The target is a PD(D/E)XK endonuclease domain-containing protein.

Target sequence: MLKSQLFIQLVFFYIMGMNHNQKGCYAEYHFASTVIALGYNVSMPLLSASYYDCILEKDGKLFKIQIKYLGKDRTQRKNSIQITLRRTGLPSYEKKYVDYFALWDERNNGFFIIPNLGQTSLKLNPNGKYKENFNNFALIS

Starting minibinder: SEEEKEEIIRLVVEILKEKNEAMNKRFREAIREARRTGDKELAAQAFDELAEFQMQMVEIAKKILELLS

Predicted structure:
């Protein structure tokens, strides 16, 4: 009885982790597909020990890109999505380690392209402050 | 029974592993061909297929969680 209940809980936890990991992978692979289709090159680190997820080569320049999936697991979403860029107990992403954030908005089916200005969090609204950043890959320069 | 539930879950996990391995093999083959020919459209499509596969896995995981609840 207790072993079976623990086993079911472990499987449930494994599936929950797989679901979360797969959304992150989607955002990374979809970003790569998108920028390759735009004629740019992308390189992905073999190890995930760095602050960025890929290197974008555009017009002979290299840019460090951090990619995040903006979840929809929360019910009754407001007009804006709050995202935290700061790790608990750590400073924000240092500018030398990340040049841009590419934030996948599943609801609106696109990326917000955000320059790394040392922000610790962002409040994203498709009709707000960052509307000009939506799917605007030209900002990466 | 609890034994039957554990056997079903193990089978599902093996199927998911097989699907993941098959997708990764298709991706690597597509990328290898794209590199050989310089075909950026094939490379972009390979990444798009891999991305869409992740969402398929998310939907399968949701259905499994519903059945386990």
């Amino acid at each position: 009885m207790l072993k079976s209940q623990l086993f079911i809980q472990l499987v449930f936890f494994y599936i929950m982790g797989m679901n979360h990991n797969q959304k992150g992978c989607y955002a990374e692979y979809h970003f790569a597909s998108t920028v390759i289709a735009l004629g740019y090159n992308v390189s992905m680190p073999l190890l995930s020990a760095s602050y960025y997820d890929c290197i974008l080569e555009k017009d002979g320049k290299l840019f460090k890109i951090q990619i995040k999936y903006l979840g929809k697991d929360r019910t009754q979403r407001k007009n804006s999505i709050q995202i935290t860029l700061r790790r608990t107990g750590l400073p924000s992403y240092e500018k030398k380690y990340v040049d841009y954030f590419a934030l996948w908005d599943e609801r609106n089916n696109g990326f917000f392209i955000i320059p790394n200005l040392g922000q610790t969090s962002l409040k994203l609204n498709p009709n707000g402050k960052y509307k000009e950043n939506f799917n605007n890959f030209a900002l990466i320069s | 029974s609890e034994e039957e539930k554990e056997e079903i879950i193990r089978l599902v996990v093996e199927i998911l592993k097989e699907k993941n391995e098959a997708m990764n093999k298709r991706f690597r083959e597509a990328i290898r061909e794209a590199r050989r020919t310089g075909d950026k459209e094939l490379a972009a499509q390979a990444f798009d297929e891999l991305a869409e596969f992740q969402m398929q896995m998310v939907e399968i995981a949701k259905k499994i969680l519903e059945l386990l609840s």

All structures here are predicted, and every verdict on binding is computed from them rather than measured.

Would A61N/I64M hurt the binder's grip on the target? In the starting design, our first template, second-helix Ala61 grazes the target's Ile15, Met18 and Asn19, while Ile64 rests on Ile15. Yes, predicted binding weakens greatly. The mutant cannot be placed reliably, so contacts offer no explanation.

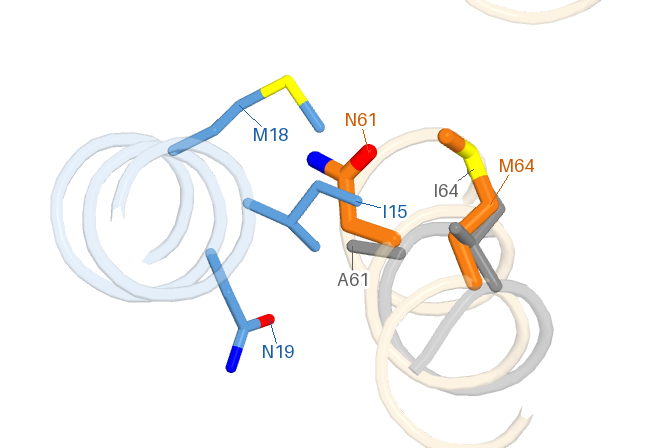
A61N/I64M overlaid on the template's pose near target Ile15, Met18 and Asn19, with old side chains gray, new ones orange and target residues blue. Throughout, dashed lines are the polar contacts of just the one model drawn; the description keeps to bonds found in a majority of the models.

Does L50I/A51V outperform the template? Binder Leu50 leans on target Tyr29, and Ala51 nestles against Tyr26, Tyr29 and His30. No, it is predicted to underperform badly, with no dependable pose. Both replacements branch at the beta carbon, which may strain the helix or crowd these rings.

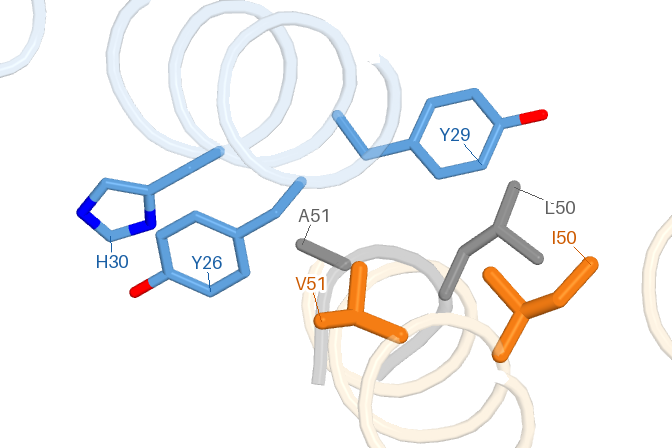
L50I/A51V near target Tyr26, Tyr29 and His30.

Does L16A/F47Y/L68R reduce binding? Binder Leu16 has no lasting target contact, Phe47 lies against the target's Tyr29, Ala32, Ser33, Ile36 and Met44, and Leu68 meets its Val11. Yes, predicted binding falls sharply, and the placement is uncertain. A charge beside valine or lost packing within the binder could be responsible.

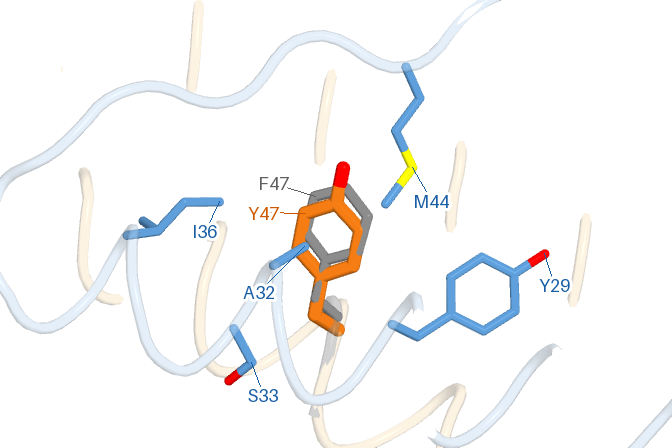
F47Y overlaid on the template's pose near target Tyr29, Ala32, Ser33, Ile36 and Met44.

Does E6D/L50F/E52S disrupt association? Glu6, in the binder's first helix, touches target Phe7, while Leu50 meets Tyr29 and Glu52 brushes Tyr26. Yes, modelled association suffers. No trustworthy pose emerges, though aspartate and serine both favor helices less than glutamate does.

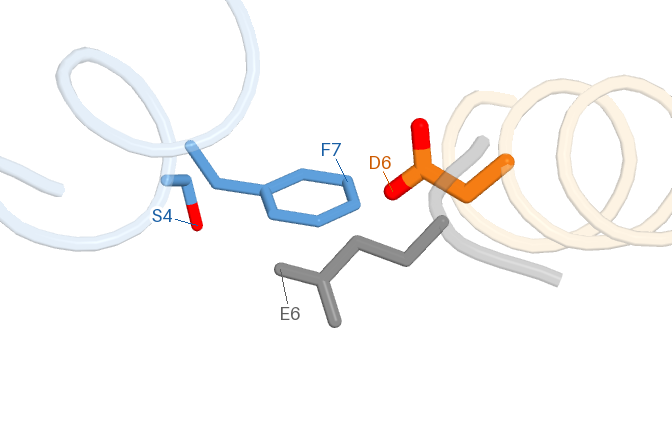
E6D overlaid on the template's pose near target Ser4 and Phe7.

Is A44K/F47I a good or bad idea for binding? Binder Ala44 sits against target Ile36 and Ala37 and hydrogen-bonds to Ser33 through its backbone, with Phe47 covering the adjoining patch. A bad idea: predicted affinity plunges, and the pose is unresolved. Lysine may not fit where alanine does, and isoleucine cannot reproduce a ring's broad surface.

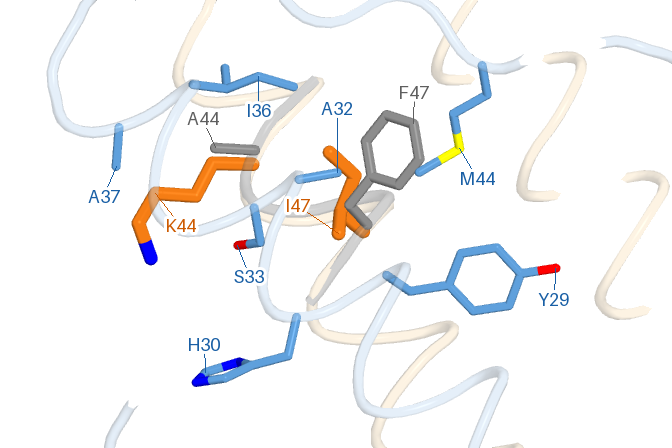
A44K/F47I overlaid on the template's pose near target Tyr29, Ser33, Ile36 and Ala37.

Would K40R/F47Y loosen the grip? Binder Lys40 hydrogen-bonds to the backbone of Gly39 in a target loop, and Phe47 spans the patch from Tyr29 to Ile36, plus Met44. No, predicted binding improves greatly, and this mutant becomes the template. Arg40 hydrogen-bonds to target Asn41 and the backbones of Ile36 and Tyr40, while resting against Gly39. Tyr47 keeps the patch except Met44. Arginine's several hydrogen-bond donors plausibly anchor this end, although the mutations are not separated. F47Y's earlier failure may reflect its companions.

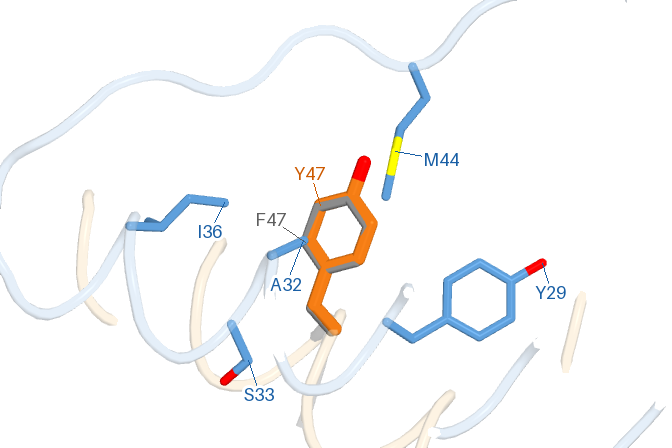
F47Y near target Tyr29, Ala32, Ser33, Ile36 and Met44.

Does M57E/A61N outperform this template? Binder Met57 only skims target Met18, and Ala61 skims Ile15 and Met18. Yes, it is predicted to bind better and becomes the template. Glu57 hydrogen-bonds to target Gln22, Asn61 bonds to Asn19 and Gln22 while touching Ile15, and binder Val58 gains contact with Gln22. Pairing the target's amides probably helps. A61N failed alongside I64M on the original template, so its context appears to matter.

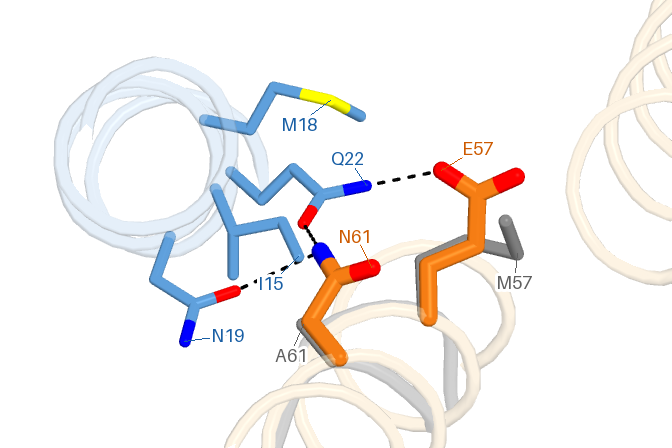
M57E/A61N near target Ile15, Met18, Asn19 and Gln22.

Does R40Y/E57T reduce binding? Binder Arg40 holds the target's Ile36-to-Asn41 stretch, and Glu57 bonds to its Gln22. Yes, predicted binding drops steeply, leaving no credible pose. Tyrosine cannot match arginine's donors, and threonine may be too short to reach the glutamine.

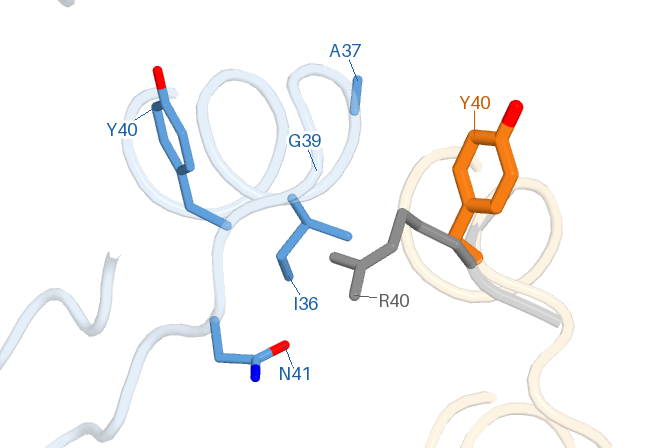
R40Y overlaid on the template's pose near target Ile36, Gly39, Tyr40 and Asn41.

Does R40Y/M55F disrupt association? Binder Arg40 bonds to the target loop, and Met55 lies on target Tyr26. Yes, modelled association is severely disrupted and the placement is unreliable. A second loss with R40Y points toward the arginine, without clearing M55F.

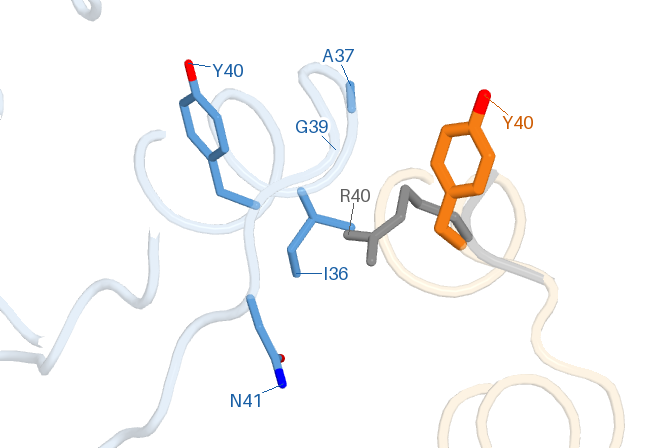
R40Y near target Ile36, Ala37, Gly39, Tyr40 and Asn41.

R40G/L50V/E52Y: good idea or bad? Binder Arg40 grips the target loop, Leu50 meets target Tyr29, and Glu52 brushes Tyr26. Bad, as predicted affinity falls a long way. Gly40 merely grazes target Ile36, Val50 and Tyr52 keep their predecessors' contacts, and binder Gln54 loses Tyr29. The vanished arginine hydrogen bonds are the likeliest cause.

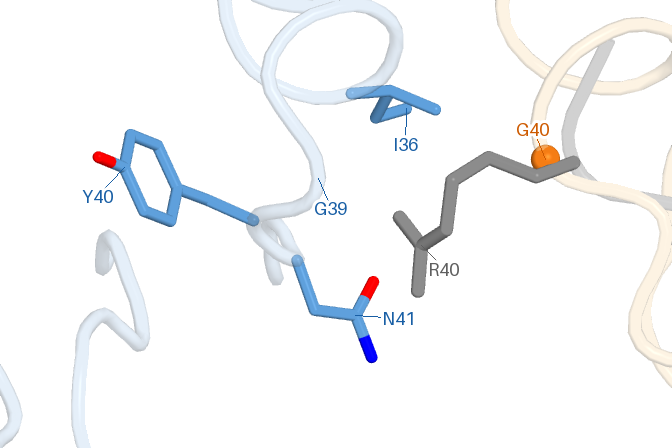
R40G near target Ile36, Gly39, Tyr40 and Asn41.

Would E6L/Y47F hurt the grip? Binder Glu6 hydrogen-bonds to target Ser4 and touches Phe7, while Tyr47 covers Tyr29, Ala32, Ser33 and Ile36. Yes, predicted binding is far weaker, with no settled pose. Tyrosine's hydroxyl may matter, though it shows no hydrogen bond to the target and E6L clouds the comparison.

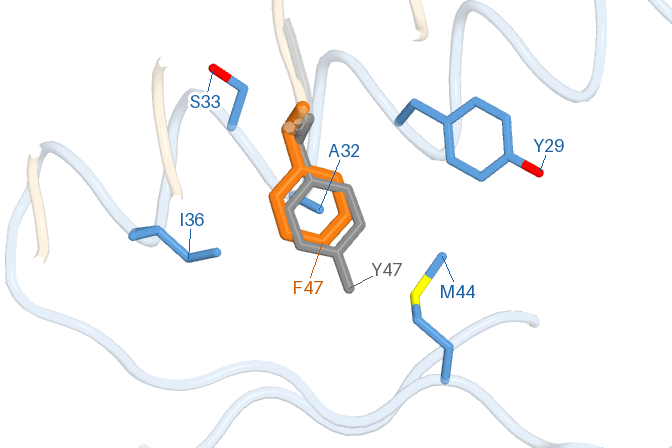
Y47F overlaid on the template's pose near target Tyr29, Ala32, Ser33 and Ile36.

Does E6Q/Y47W/V58S outperform the template? Binder Glu6 meets target Ser4 and Phe7, Tyr47 fills its patch, and Val58 touches target Asn19, Gln22 and Lys23. No, it is predicted to do much worse and cannot be positioned with confidence. Tryptophan may be too large, and serine gives up valine's nonpolar surface.

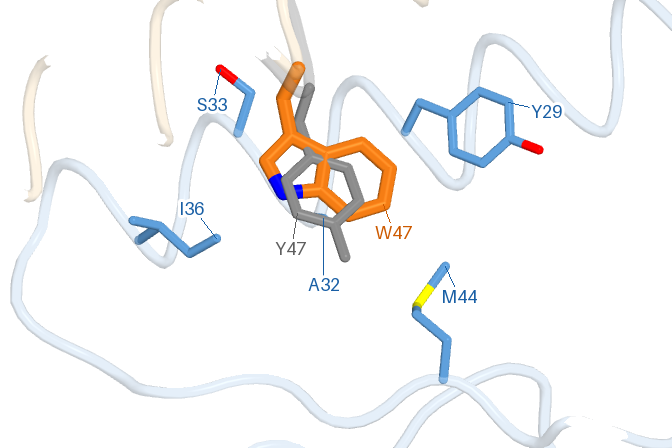
Y47W overlaid on the template's pose near target Tyr29, Ala32, Ser33 and Ile36.

Does E2N/Y47W/N61Q reduce binding? Binder Glu2 brushes target Gln5 and Ile8, Tyr47 lies along the target helix bearing Ser33, and Asn61 touches Ile15 and bonds to Asn19 and Gln22. Yes, predicted binding is greatly reduced, and the pose is again uncertain. The recurrence of Y47W supports a size limit, though neither mutant isolates it.

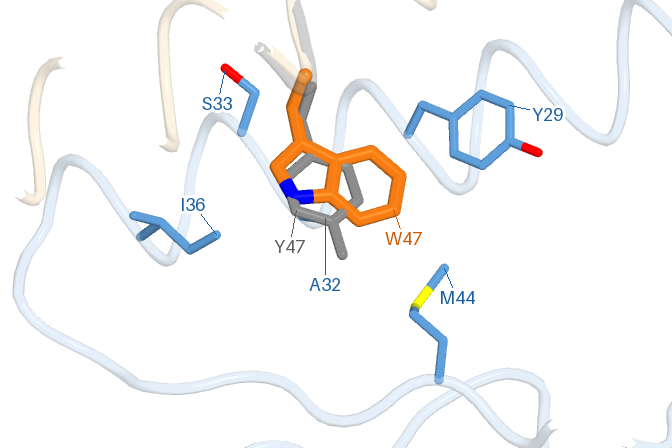
Y47W overlaid on the template's pose near target Tyr29, Ser33, Ile36 and Met44.

Does L50F/E57R disrupt association? Binder Leu50 rests on target Tyr29, and Glu57 bonds to Gln22. Yes, modelled association weakens. Phe50 adds target Cys25 and Arg57 still bonds to Gln22, while binder Phe27 gains Tyr29 and Asp48 bonds to His30. However, binder Gln54 loses Tyr29 and Asn61 loses its Gln22 bond. The bulkier residues may gain contacts at the expense of their neighbors' fit.

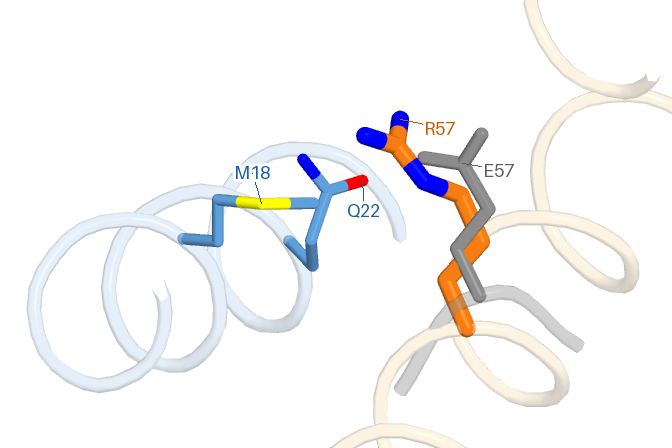
E57R near target Met18 and Gln22.

Is E6Q/I64L a good or bad idea? Binder Glu6 bonds to target Ser4 and touches Phe7, and Ile64 meets Ile15. Neither, really: predicted binding holds steady, and the template stays. Gln6 keeps only Phe7, Leu64 keeps Ile15, and binder Ile9 loses Phe7 and Val11. The Ser4 bond and those Ile9 contacts seem dispensable.

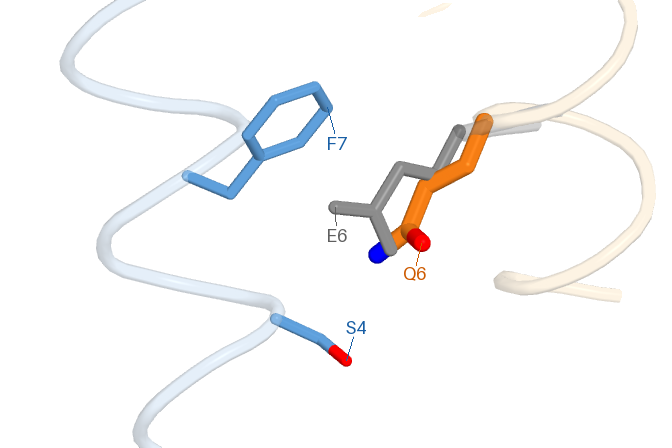
E6Q near target Ser4 and Phe7.

Would I9V/D39S/K62E weaken the grip? Binder Ile9 touches target Phe7 and Val11, Asp39 lies in the binder's loop without steady target contact, and Lys62 skims target Asn19. No, predicted binding improves, making this the template. Val9 retains only Val11, Ser39 still makes no lasting contact, and Glu62 lightly touches Asn19 and Lys23. These contacts explain little, though a negative charge near the target's lysine could help.

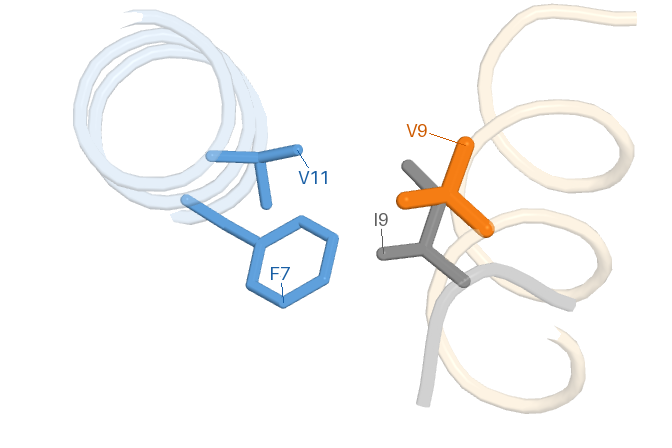
I9V near target Phe7 and Val11.

Does A22K/E29D outperform the template? Ala22 and Glu29, both in the binder's first helix, have no steady target contact. No, the two are predicted to perform alike, so the template stays. The replacements also stay clear of the target, which probably explains the tolerance.

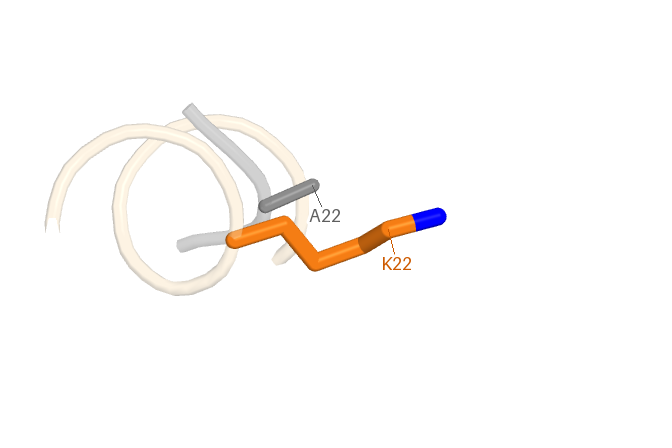
A22K, with no target residue close enough to draw.

Does E6L/V13I/N61Y reduce binding? Binder Glu6 contacts target Ser4 and Phe7, Val13 has no steady partner, and Asn61 touches Ile15 and bonds to Asn19 and Gln22. No, predicted binding increases, and the mutant becomes the template. Leu6 meets target Phe7 and Ile8, Ile13 grazes Ile15, and Tyr61 spreads across Ile15, Met18, Asn19 and Gln22. Binder Gln54 trades packing on Gln22 for a hydrogen bond, Glu2 gains Ile8 and Met55 gains Tyr69, while Val9 loses Val11 and Ala44 its packing on Ser33. Broader nonpolar coverage may outweigh the lost bonds. E6L's presence here also shifts suspicion for its earlier failure toward Y47F.

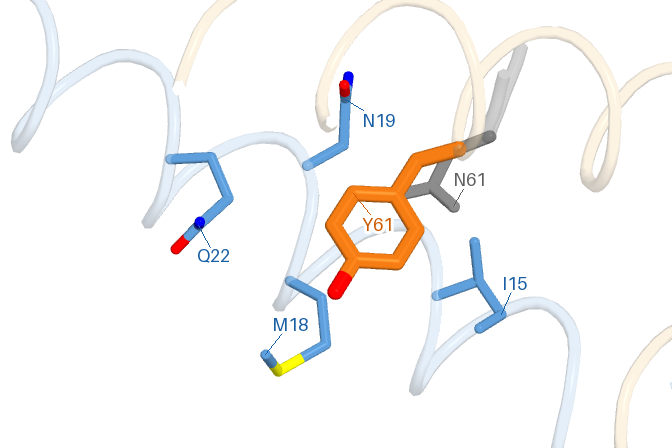
N61Y near target Ile15, Met18, Asn19 and Gln22.

Does L50R/L68Y disrupt association? Binder Leu50 rests on target Tyr29, and Leu68 on Ile8, Val11 and Phe12. Yes, modelled association suffers heavily, with no reliable pose, and the template stays. Charge at one nonpolar contact or extra bulk at the other could be responsible.

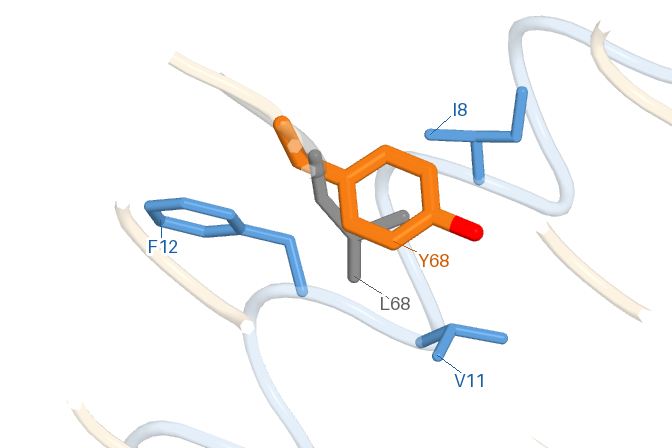
L68Y overlaid on the template's pose near target Ile8, Val11 and Phe12.

The best design overall is therefore the template carrying E6L/I9V/V13I/D39S/K40R/F47Y/M57E/N61Y/K62E, where position 61 began as alanine. It is predicted to bind far better than the start, with a confidently modelled interface.

Final sequence: SEEEKLEIVRLVIEILKEKNEAMNKRFREAIREARRTGSRELAAQAYDELAEFQMQEVEIYEKILELLS

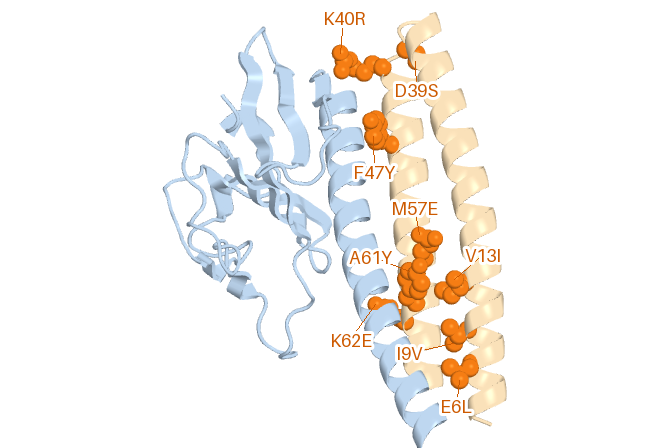
The final complex, with the target pale blue, the binder pale orange and side chains that differ from the start as orange spheres.

The predictions favor a binder whose second helix carries most of the interface. At one end, they favor Arg40 donating hydrogen bonds to the target's Ile36-to-Asn41 stretch, and Tyr47 covering its Tyr29, Ala32, Ser33 and Ile36. Small alanines at binder positions 44 and 51 allow close approach, with Leu50 and Met55 against the target's tyrosines. Midway, polar partners suit the target: binder Gln54 and Glu57 bond to Gln22, and Glu62 forms a salt bridge with Lys23 in the final model. At the far end, binder Tyr61, Ile64, Leu65, Leu68 and first-helix Leu6 cover the largely nonpolar target surface from Phe7 to Met18.

The predictions disfavor replacing binder Arg40, Tyr47, Leu50 or Leu68, and enlarging Ala44 or Ala51. Because every mutant combines mutations, these preferences remain inferences about individual positions.